# Meeting a Greasy Patch with a Charged Rim: An Antibody Fv against a Thioredoxin Family Protein

A nonpolar patch ringed by charge poses two chemical problems at once. The centre calls for side chains that bury well away from water, while the rim calls for partners of suitable charge or hydrogen-bonding ability. The target here, a thioredoxin family protein from a Bacillota bacterium, presents such a surface to an antibody Fv. Every structure and every shift in binding described below is a computer model's forecast; none has been observed in an experiment.

Target: MPHEEARQSDVLTLTTENFDELAVRSPIPVLVEFGAPWCADCRRLDAAVGALAVRYRGTVRFGRVDVEREPKLAVLCGAGGLPSVLLMQKGRMYAHVGGALPLPHYERLLDRLLSGKPAGGRE

Starting design, VH and VL: VH: EVKLVESGGGLVQPGGSLRLSCATSGFTISYHFMAWVRQPPGKALEWLAFIEPGTKSSTTDYSASVKGRFTISRDNSQSILYLQMNTLRAEDSATYYCARDFPFNPFYPYWGQGTLVTVSA VL: QVLMTQTPLSLPVSLGDQASISCRSSQSLLDFLDINQLEWYLQKPGQSPKLLIYKVSNRFSGVPDRFSGSGSGTDFTLKISRVEAEDLGVYYCFQSLESPYTFGGGTKLEIK

Backbone model:
Amino acid sequence: MPHEEARQSDVLTLTTENFDELAVRSPIPVLVEFGAPWCADCRRLDAAVGALAVRYRGTVRFGRVDVEREPKLAVLCGAGGLPSVLLMQKGRMYAHVGGALPLPHYERLLDRLLSGKPAGGRE
Amino acid sequence: EVKLVESGGGLVQPGGSLRLSCATSGFTISYHFMAWVRQPPGKALEWLAFIEPGTKSSTTDYSASVKGRFTISRDNSQSILYLQMNTLRAEDSATYYCARDFPFNPFYPYWGQGTLVTVSA
Amino acid sequence: QVLMTQTPLSLPVSLGDQASISCRSSQSLLDFLDINQLEWYLQKPGQSPKLLIYKVSNRFSGVPDRFSGSGSGTDFTLKISRVEAEDLGVYYCFQSLESPYTFGGGTKLEIK
Repeated sequence: MPHEEARQSDVLTLTTENFDELAVRSPIPVLVEFGAPWCADCRRLDAAVGALAVRYRGTVRFGRVDVEREPKLAVLCGAGGLPSVLLMQKGRMYAHVGGALPLPHYERLLDRLLSGKPAGGRE
Repeated sequence: EVKLVESGGGLVQPGGSLRLSCATSGFTISYHFMAWVRQPPGKALEWLAFIEPGTKSSTTDYSASVKGRFTISRDNSQSILYLQMNTLRAEDSATYYCARDFPFNPFYPYWGQGTLVTVSA
Repeated sequence: QVLMTQTPLSLPVSLGDQASISCRSSQSLLDFLDINQLEWYLQKPGQSPKLLIYKVSNRFSGVPDRFSGSGSGTDFTLKISRVEAEDLGVYYCFQSLESPYTFGGGTKLEIK
């Protein structure tokens, strides 16, 4: 595959005003990163999320919440420590992962989420 | 503070209809899974229905015991959850609770006090 | 529909006893990410249900540490290390894996 760089539109800025449309009602699974500008581990996670956004373009939506600018949204989502990652599908949270983990951990989580697609009756 | 208050219960004849309301406050109702759960006198809890988070048309689902007869809905601007109950039967007699999710999880830390529905000839 | 079976139906205890309540599901409650979607509720007489434990073993806010949950797949247990008077009531397990969601039939914890 050709090398592709993350675009600014590949990782969305999530706010209280757009969270329903972009995350809760997303037609595809969503990974939400919670962080803050002063958080060094969050900067490492930012890089990992950028790489994930390229790899899963079109199959997973990526968003970032600045917990200092959006404290109510952070509380709503249960983001107690930084950094943290929320995986959700159809408005339901399937995983809440604390800390900045290596890129392959997120790849495994996303691959499992995508492989466990809603059944529509299939076996 | 999260608060849920059910109302609209009462005595109704078999085959009749009743609409329950759940007035909510302390949260934005459209960010939550909301549910109705009932309990016949002296019996176990029975989950009835949910409505998914969202500001537009939201997905709903129902237990087999009420599907086709009951409809869950909400008014986001007034922060009210509804349960429309049609074709009521004696076995629908119960205390009816509304409940709110643990955010983005379809299980319920917050419940109303319940409203009693009695279906009797 | 996932069937939830609780045992025992009634559990008479003395205050200070350890109590153990079982819940068995008709299918695995593991989700796509290997997280079990099983909750425990307590309903005290005349009250609405209260959430005790979510996702098998996580205590909800304000729940004392004498409550613990364990299990995986289809077999789950709620334990109370030292029963207090405020713990009396009916305990329900609940599966939140897939709708229609279902409660167990309940276990009444009562003084013998």

## The starting interface

Binder residues carry the prefix H: or L: and are numbered sequentially along each chain; residues without a prefix belong to the target. In the starting design, H:F104 in CDR-H3 lies against F19, V24, L76, M88, R92 and M93. H:Y31 and H:P103 also cover L76. Around this centre, H:T55 bonds to D20, L:D34 forms a salt bridge with R112, and L:S96 and L:L97 hydrogen-bond to R92 through their backbones.

## Heavy-chain loops over V24 and L76

The first design makes K to D at position H:56, in CDR-H2. It scores level with the incumbent, here the starting design, which stays in place. H:K56 has only a slight contact with R25, and H:D56 has no steady one. Neighbouring H:T55 shifts from D20 to R25. Removing a positive charge near R25 might be expected to help, but the contacts do not show why the score holds still.

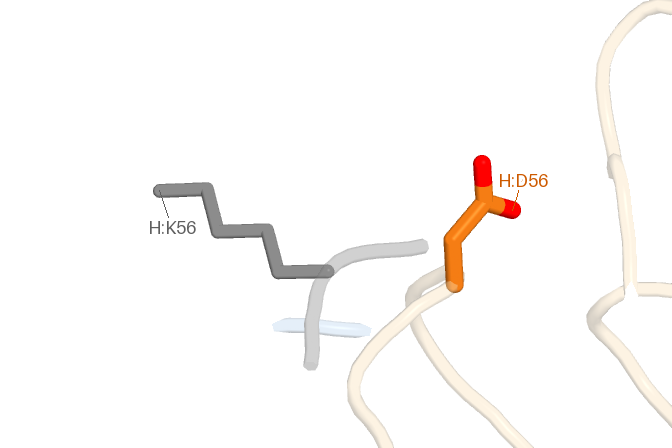
H:K56 (gray) replaced by D (orange), with the old binder laid onto the new pose; no target residue (blue) is close enough to be drawn. Only one of the repeated predictions is pictured each time, with dashes for its possible hydrogen bonds; a bond that most other predictions lack is treated as absent in the text.

Next comes F to Y at position H:104, in CDR-H3. This design is inferior by the score, and the incumbent remains. The tyrosine keeps the backbone bond to M93 and most of the nonpolar contacts but loses R92, while L:D31 gains a backbone bond to A119. A likely reason is that the added hydroxyl is poorly suited to such nonpolar surroundings.

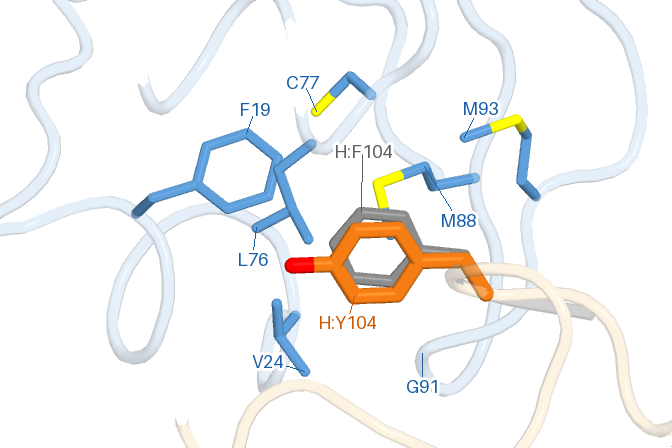
F to Y at H:104, with target residues F19, V24, L76, C77, M88, G91 and M93.

In CDR-H2, G to E at position H:54 is predicted to bind far worse, so it is not carried forward. The glycine sits lightly against D20, V24 and R25. With glutamate the model finds no reliable placement, leaving no new contacts to interpret. Glycine has no side chain, so the added bulk is probably the difficulty.

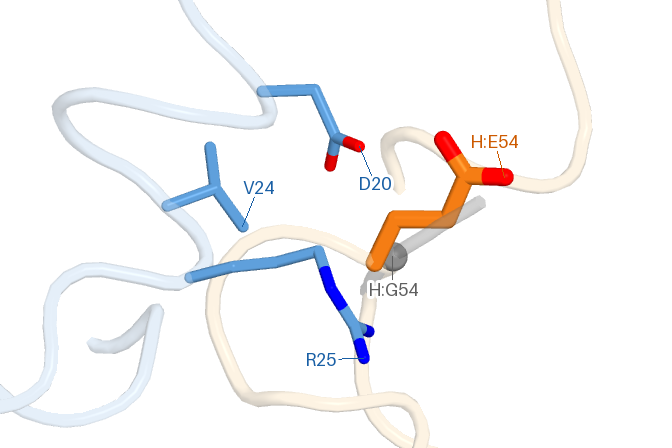
G to E at H:54, the variant laid onto the earlier design's pose, with target residues D20, V24 and R25.

## CDR-L1 and CDR-H1

The light chain now takes F to L at position L:32, in CDR-L1. The result is inferior by the score, and the incumbent is kept. Leucine retains the backbone bond to R112 and even leans on K117 and P118, so the listed contacts alone do not explain the loss. The smaller, non-aromatic side chain may simply offer less surface.

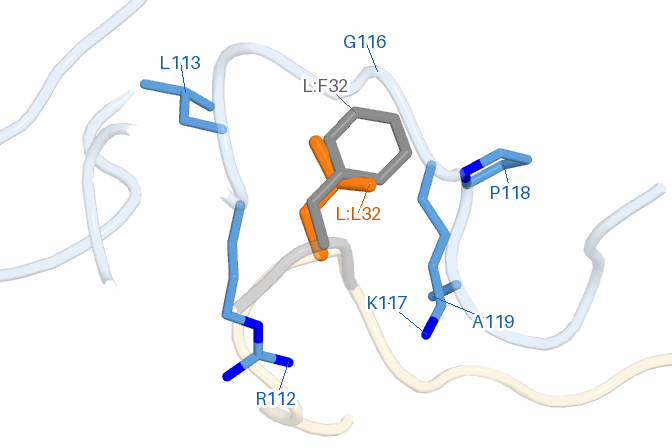
F to L at L:32, with target residues R112, L113, G116, K117, P118 and A119.

In CDR-H1, the replacement is H to W at position H:32. It is far inferior by the score and is set aside. The histidine makes only light contact with L76; the tryptophan has no trustworthy modelled position. Its much larger ring system may be too big for this spot.

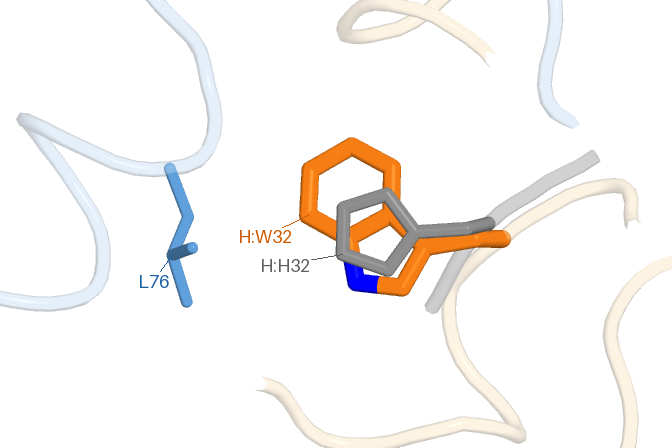
H to W at H:32, with target residue L76.

Back in CDR-L1, D to R at position L:34 is predicted to bind much worse, leaving the incumbent unchanged. The aspartate forms a salt bridge with R112, whereas the arginine cannot be placed with confidence. Turning an attraction between opposite charges into a repulsion between like ones is the probable cause.

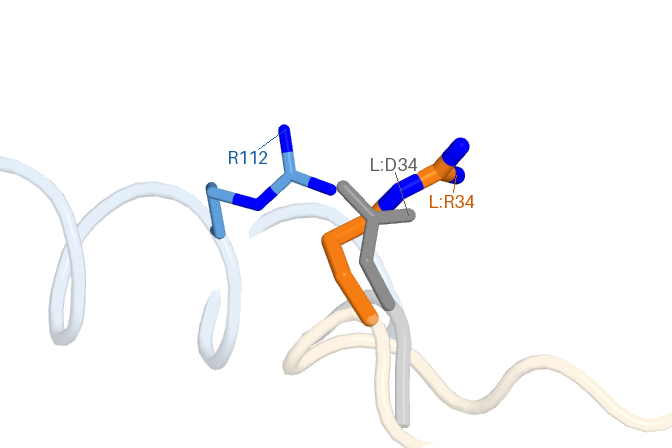
D to R at L:34, the variant laid onto the earlier design's pose, with target residue R112.

CDR-H1 then receives Y to M at position H:31. This design is superior by the score and becomes the new incumbent. The tyrosine side chain had bonded to the backbone of T16 and covered L76. Methionine gives up that bond but reaches both F19 and L76; the backbone bond from H:S57 to R25 also disappears. A nonpolar side chain probably suits this greasy surface better than one ending in a hydroxyl.

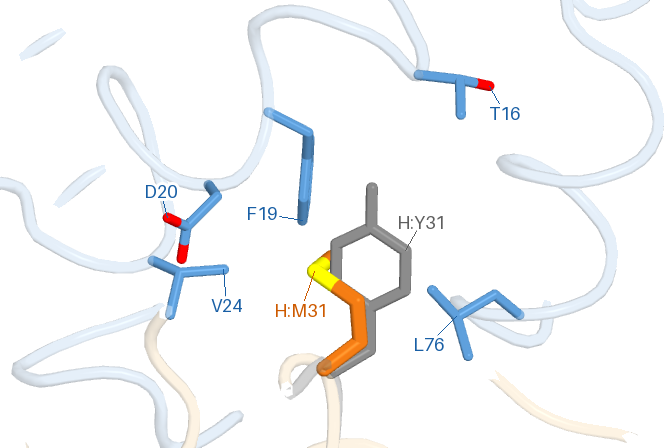
Y to M at H:31, with target residues T16, F19, D20, V24 and L76.

On this new background, D to E at position L:34 comes out level by the score, and the incumbent stays. The aspartate holds its salt bridge with R112 and also touches A119, with a side-chain bond to that residue's backbone. Glutamate keeps just a loose contact with R112. Its unchanged negative charge may help explain why so little is lost.

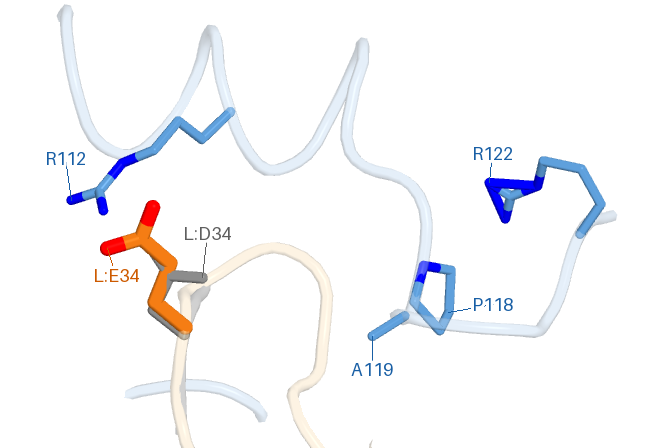
D to E at L:34, with target residues R112, P118, A119 and R122.

## CDR-H2, CDR-H3 and CDR-L3 around G91

At position H:53 in CDR-H2, P to Y is predicted to bind far worse and is dropped. The tyrosine itself sits more firmly on V24 and G91 than the proline did. Its neighbours pay, however: H:F33 leaves G91, and H:T55 loses its backbone bond to D20 and its contact there. The larger side chain may be pushing the surrounding residues out of place.

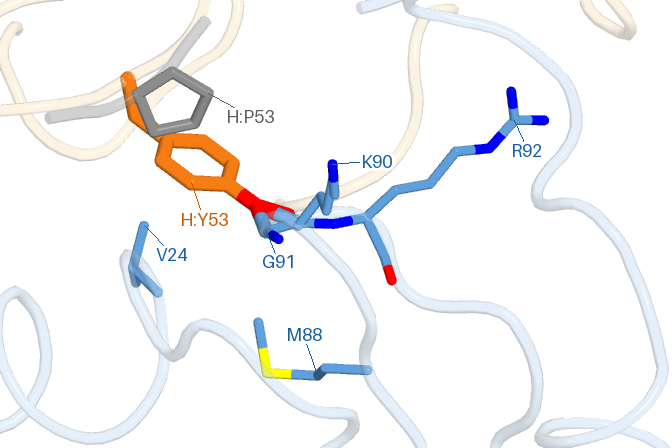
P to Y at H:53, with target residues V24, M88, K90, G91 and R92.

In CDR-L3, the replacement is S to R at position L:96. By the score it is far inferior, so the incumbent holds. The serine's backbone bonds to R92, but the arginine variant yields no dependable arrangement. Crowding by a much longer side chain is a plausible reason, and its charge, matching that of R92, may add to the trouble.

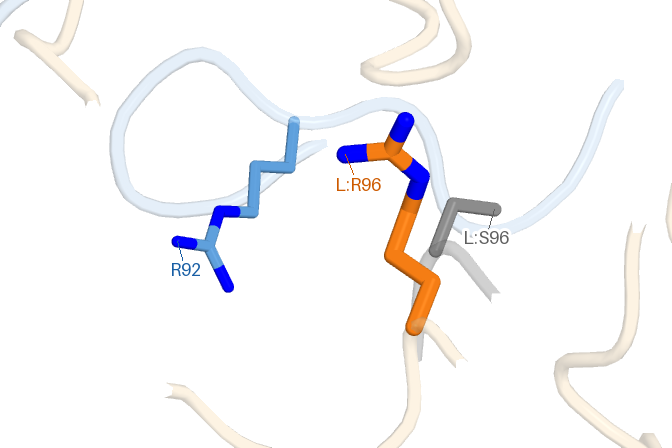
S to R at L:96, with target residue R92.

CDR-H3 next takes P to Y at position H:103. The design is predicted to bind better and is carried forward as the incumbent. Proline touches L76 alone, while tyrosine spreads over L76, C77 and G78. Nearby, H:M31 gains contact with D20, and both H:P53 and H:F104 gain contact with G91. The broader aromatic surface probably accounts for much of the benefit.

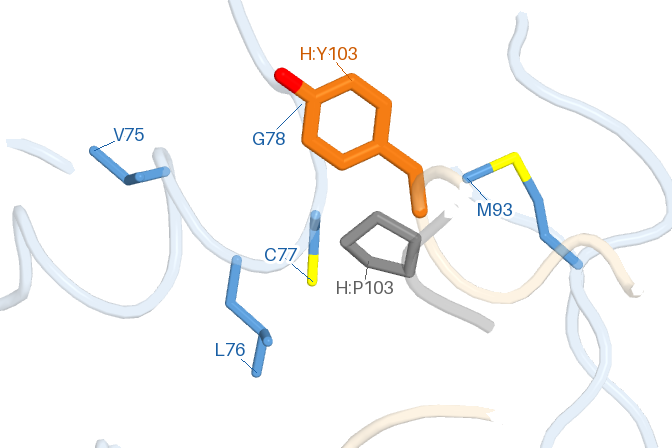
P to Y at H:103, with target residues V75, L76, C77, G78 and M93.

Position H:54 now changes from G to V. This design is far inferior by the score and goes no further. As with glutamate, the light contacts to D20, V24 and R25 give way to a model without a reliable placement. Valine has no charge, which makes bulk the simpler explanation for both replacements.

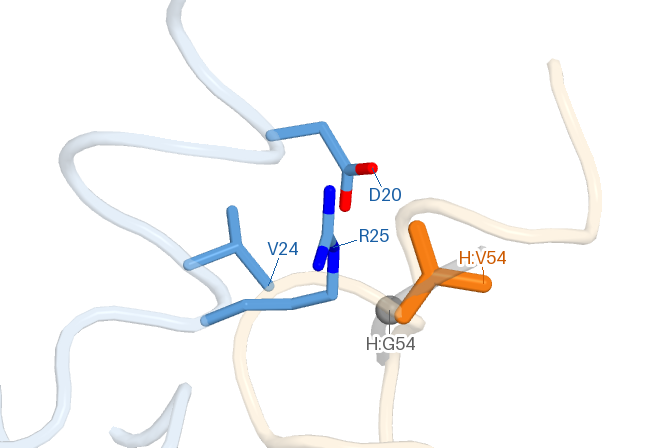
G to V at H:54, the variant laid onto the earlier design's pose, with target residues D20, V24 and R25.

At position L:96, S to I is also predicted to bind much worse, and the incumbent survives. Isoleucine preserves its own backbone bond to R92, but the matching bond from L:L97 is lost, as is the contact between H:P53 and G91. Since this side chain is uncharged, size again seems the likelier problem.

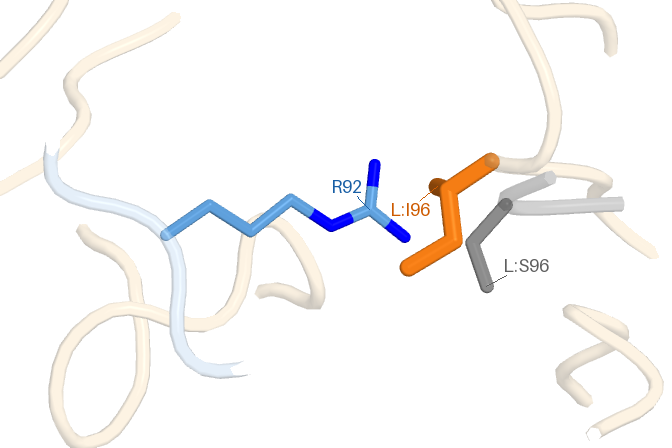
S to I at L:96, with target residue R92.

## The charged rim: D20, R112 and K90

In CDR-H2, T to A at position H:55 leaves the score essentially where it was, and the incumbent is retained. Threonine bonds to D20 through both backbone and side chain and rests against it. Alanine keeps only the backbone bond, which suggests that the side chain's share is worth little here.

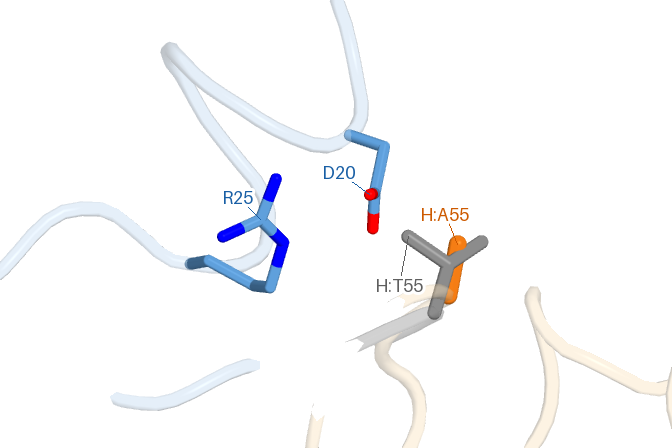
T to A at H:55, with target residues D20 and R25.

At position L:32, F to E is far inferior by the score and is rejected. The phenylalanine covers G116, K117 and P118 while its backbone bonds to R112; the glutamate has no credible modelled pose. Exchanging a large aromatic ring for a charged, more water-loving group probably costs nonpolar contact.

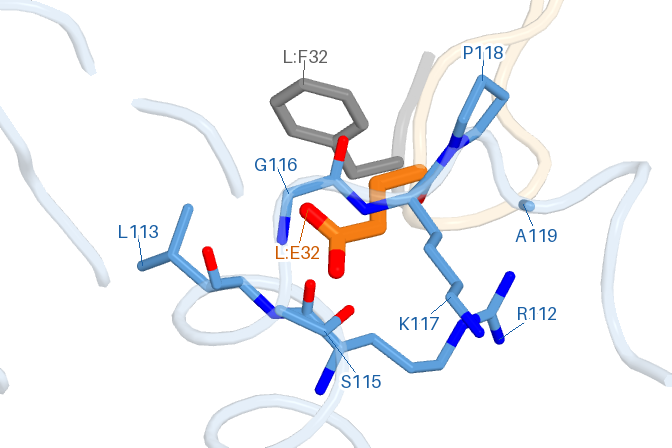
F to E at L:32, the variant laid onto the earlier design's pose, with target residues R112, L113, S115, G116, K117, P118 and A119.

At position H:52 in CDR-H2, E to R is predicted to bind better and becomes the incumbent. The glutamate has only a faint contact with K90, whereas the arginine side chain hydrogen-bonds to that residue's backbone. This new polar contact is the likeliest source of the gain, even though arginine and lysine share a positive charge.

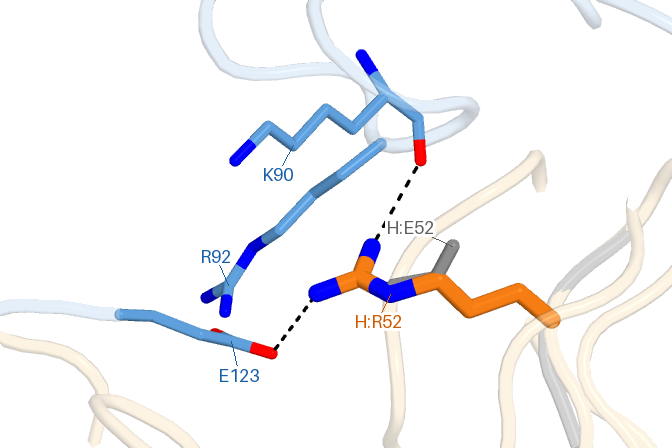
E to R at H:52, with target residues K90, R92 and E123.

## The assembled interface

The overall best design combines M at H:31, Y at H:103 and R at H:52. By the score it is far superior to the starting design, and its interface is modelled with confidence.

Final design, VH and VL: VH: EVKLVESGGGLVQPGGSLRLSCATSGFTISMHFMAWVRQPPGKALEWLAFIRPGTKSSTTDYSASVKGRFTISRDNSQSILYLQMNTLRAEDSATYYCARDFYFNPFYPYWGQGTLVTVSA VL: QVLMTQTPLSLPVSLGDQASISCRSSQSLLDFLDINQLEWYLQKPGQSPKLLIYKVSNRFSGVPDRFSGSGSGTDFTLKISRVEAEDLGVYYCFQSLESPYTFGGGTKLEIK

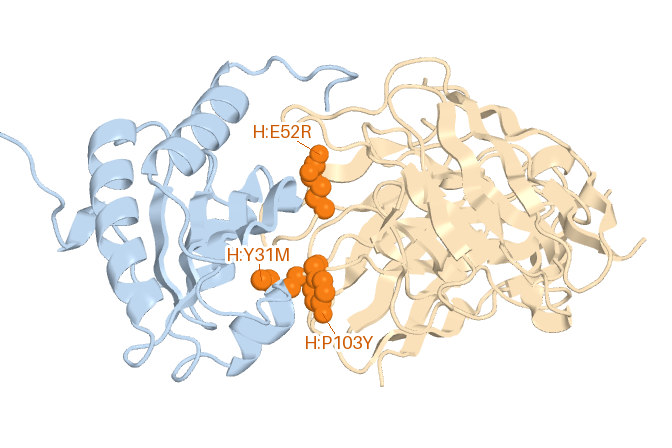
The whole final complex, target in pale blue and binder in pale orange, with the side chains that differ from the start as orange spheres.

## What this target wants from a binder

The predictions favor a nonpolar core from the heavy chain. Phenylalanine at H:104 spans F19, V24, L76, M88 and M93, and even an added hydroxyl is predicted to cost binding. Methionine suits H:31, over V24 and L76, while tyrosine suits H:103, where it covers L76, C77 and G78. A hydroxyl is therefore not unwelcome everywhere; its surroundings matter.

At the rim, the model favors a negative side chain at L:34 facing R112, with aspartate and glutamate scoring alike and arginine much worse. Arginine at H:52 can reach the backbone of K90. At L:32, a large aromatic is favored over leucine and, by a wider margin, over glutamate.

Other positions seem to need restraint. Glycine at H:54, serine at L:96, proline at H:53 and histidine at H:32 are all predicted to be far better than the bulkier replacements tried, though several of those variants lack a reliable pose, so the reason remains uncertain. H:55 and H:56 look tolerant of the single changes tested. The broad advice is to fill the greasy centre, match charge at R112, and avoid bulk where the loops already sit close to the target.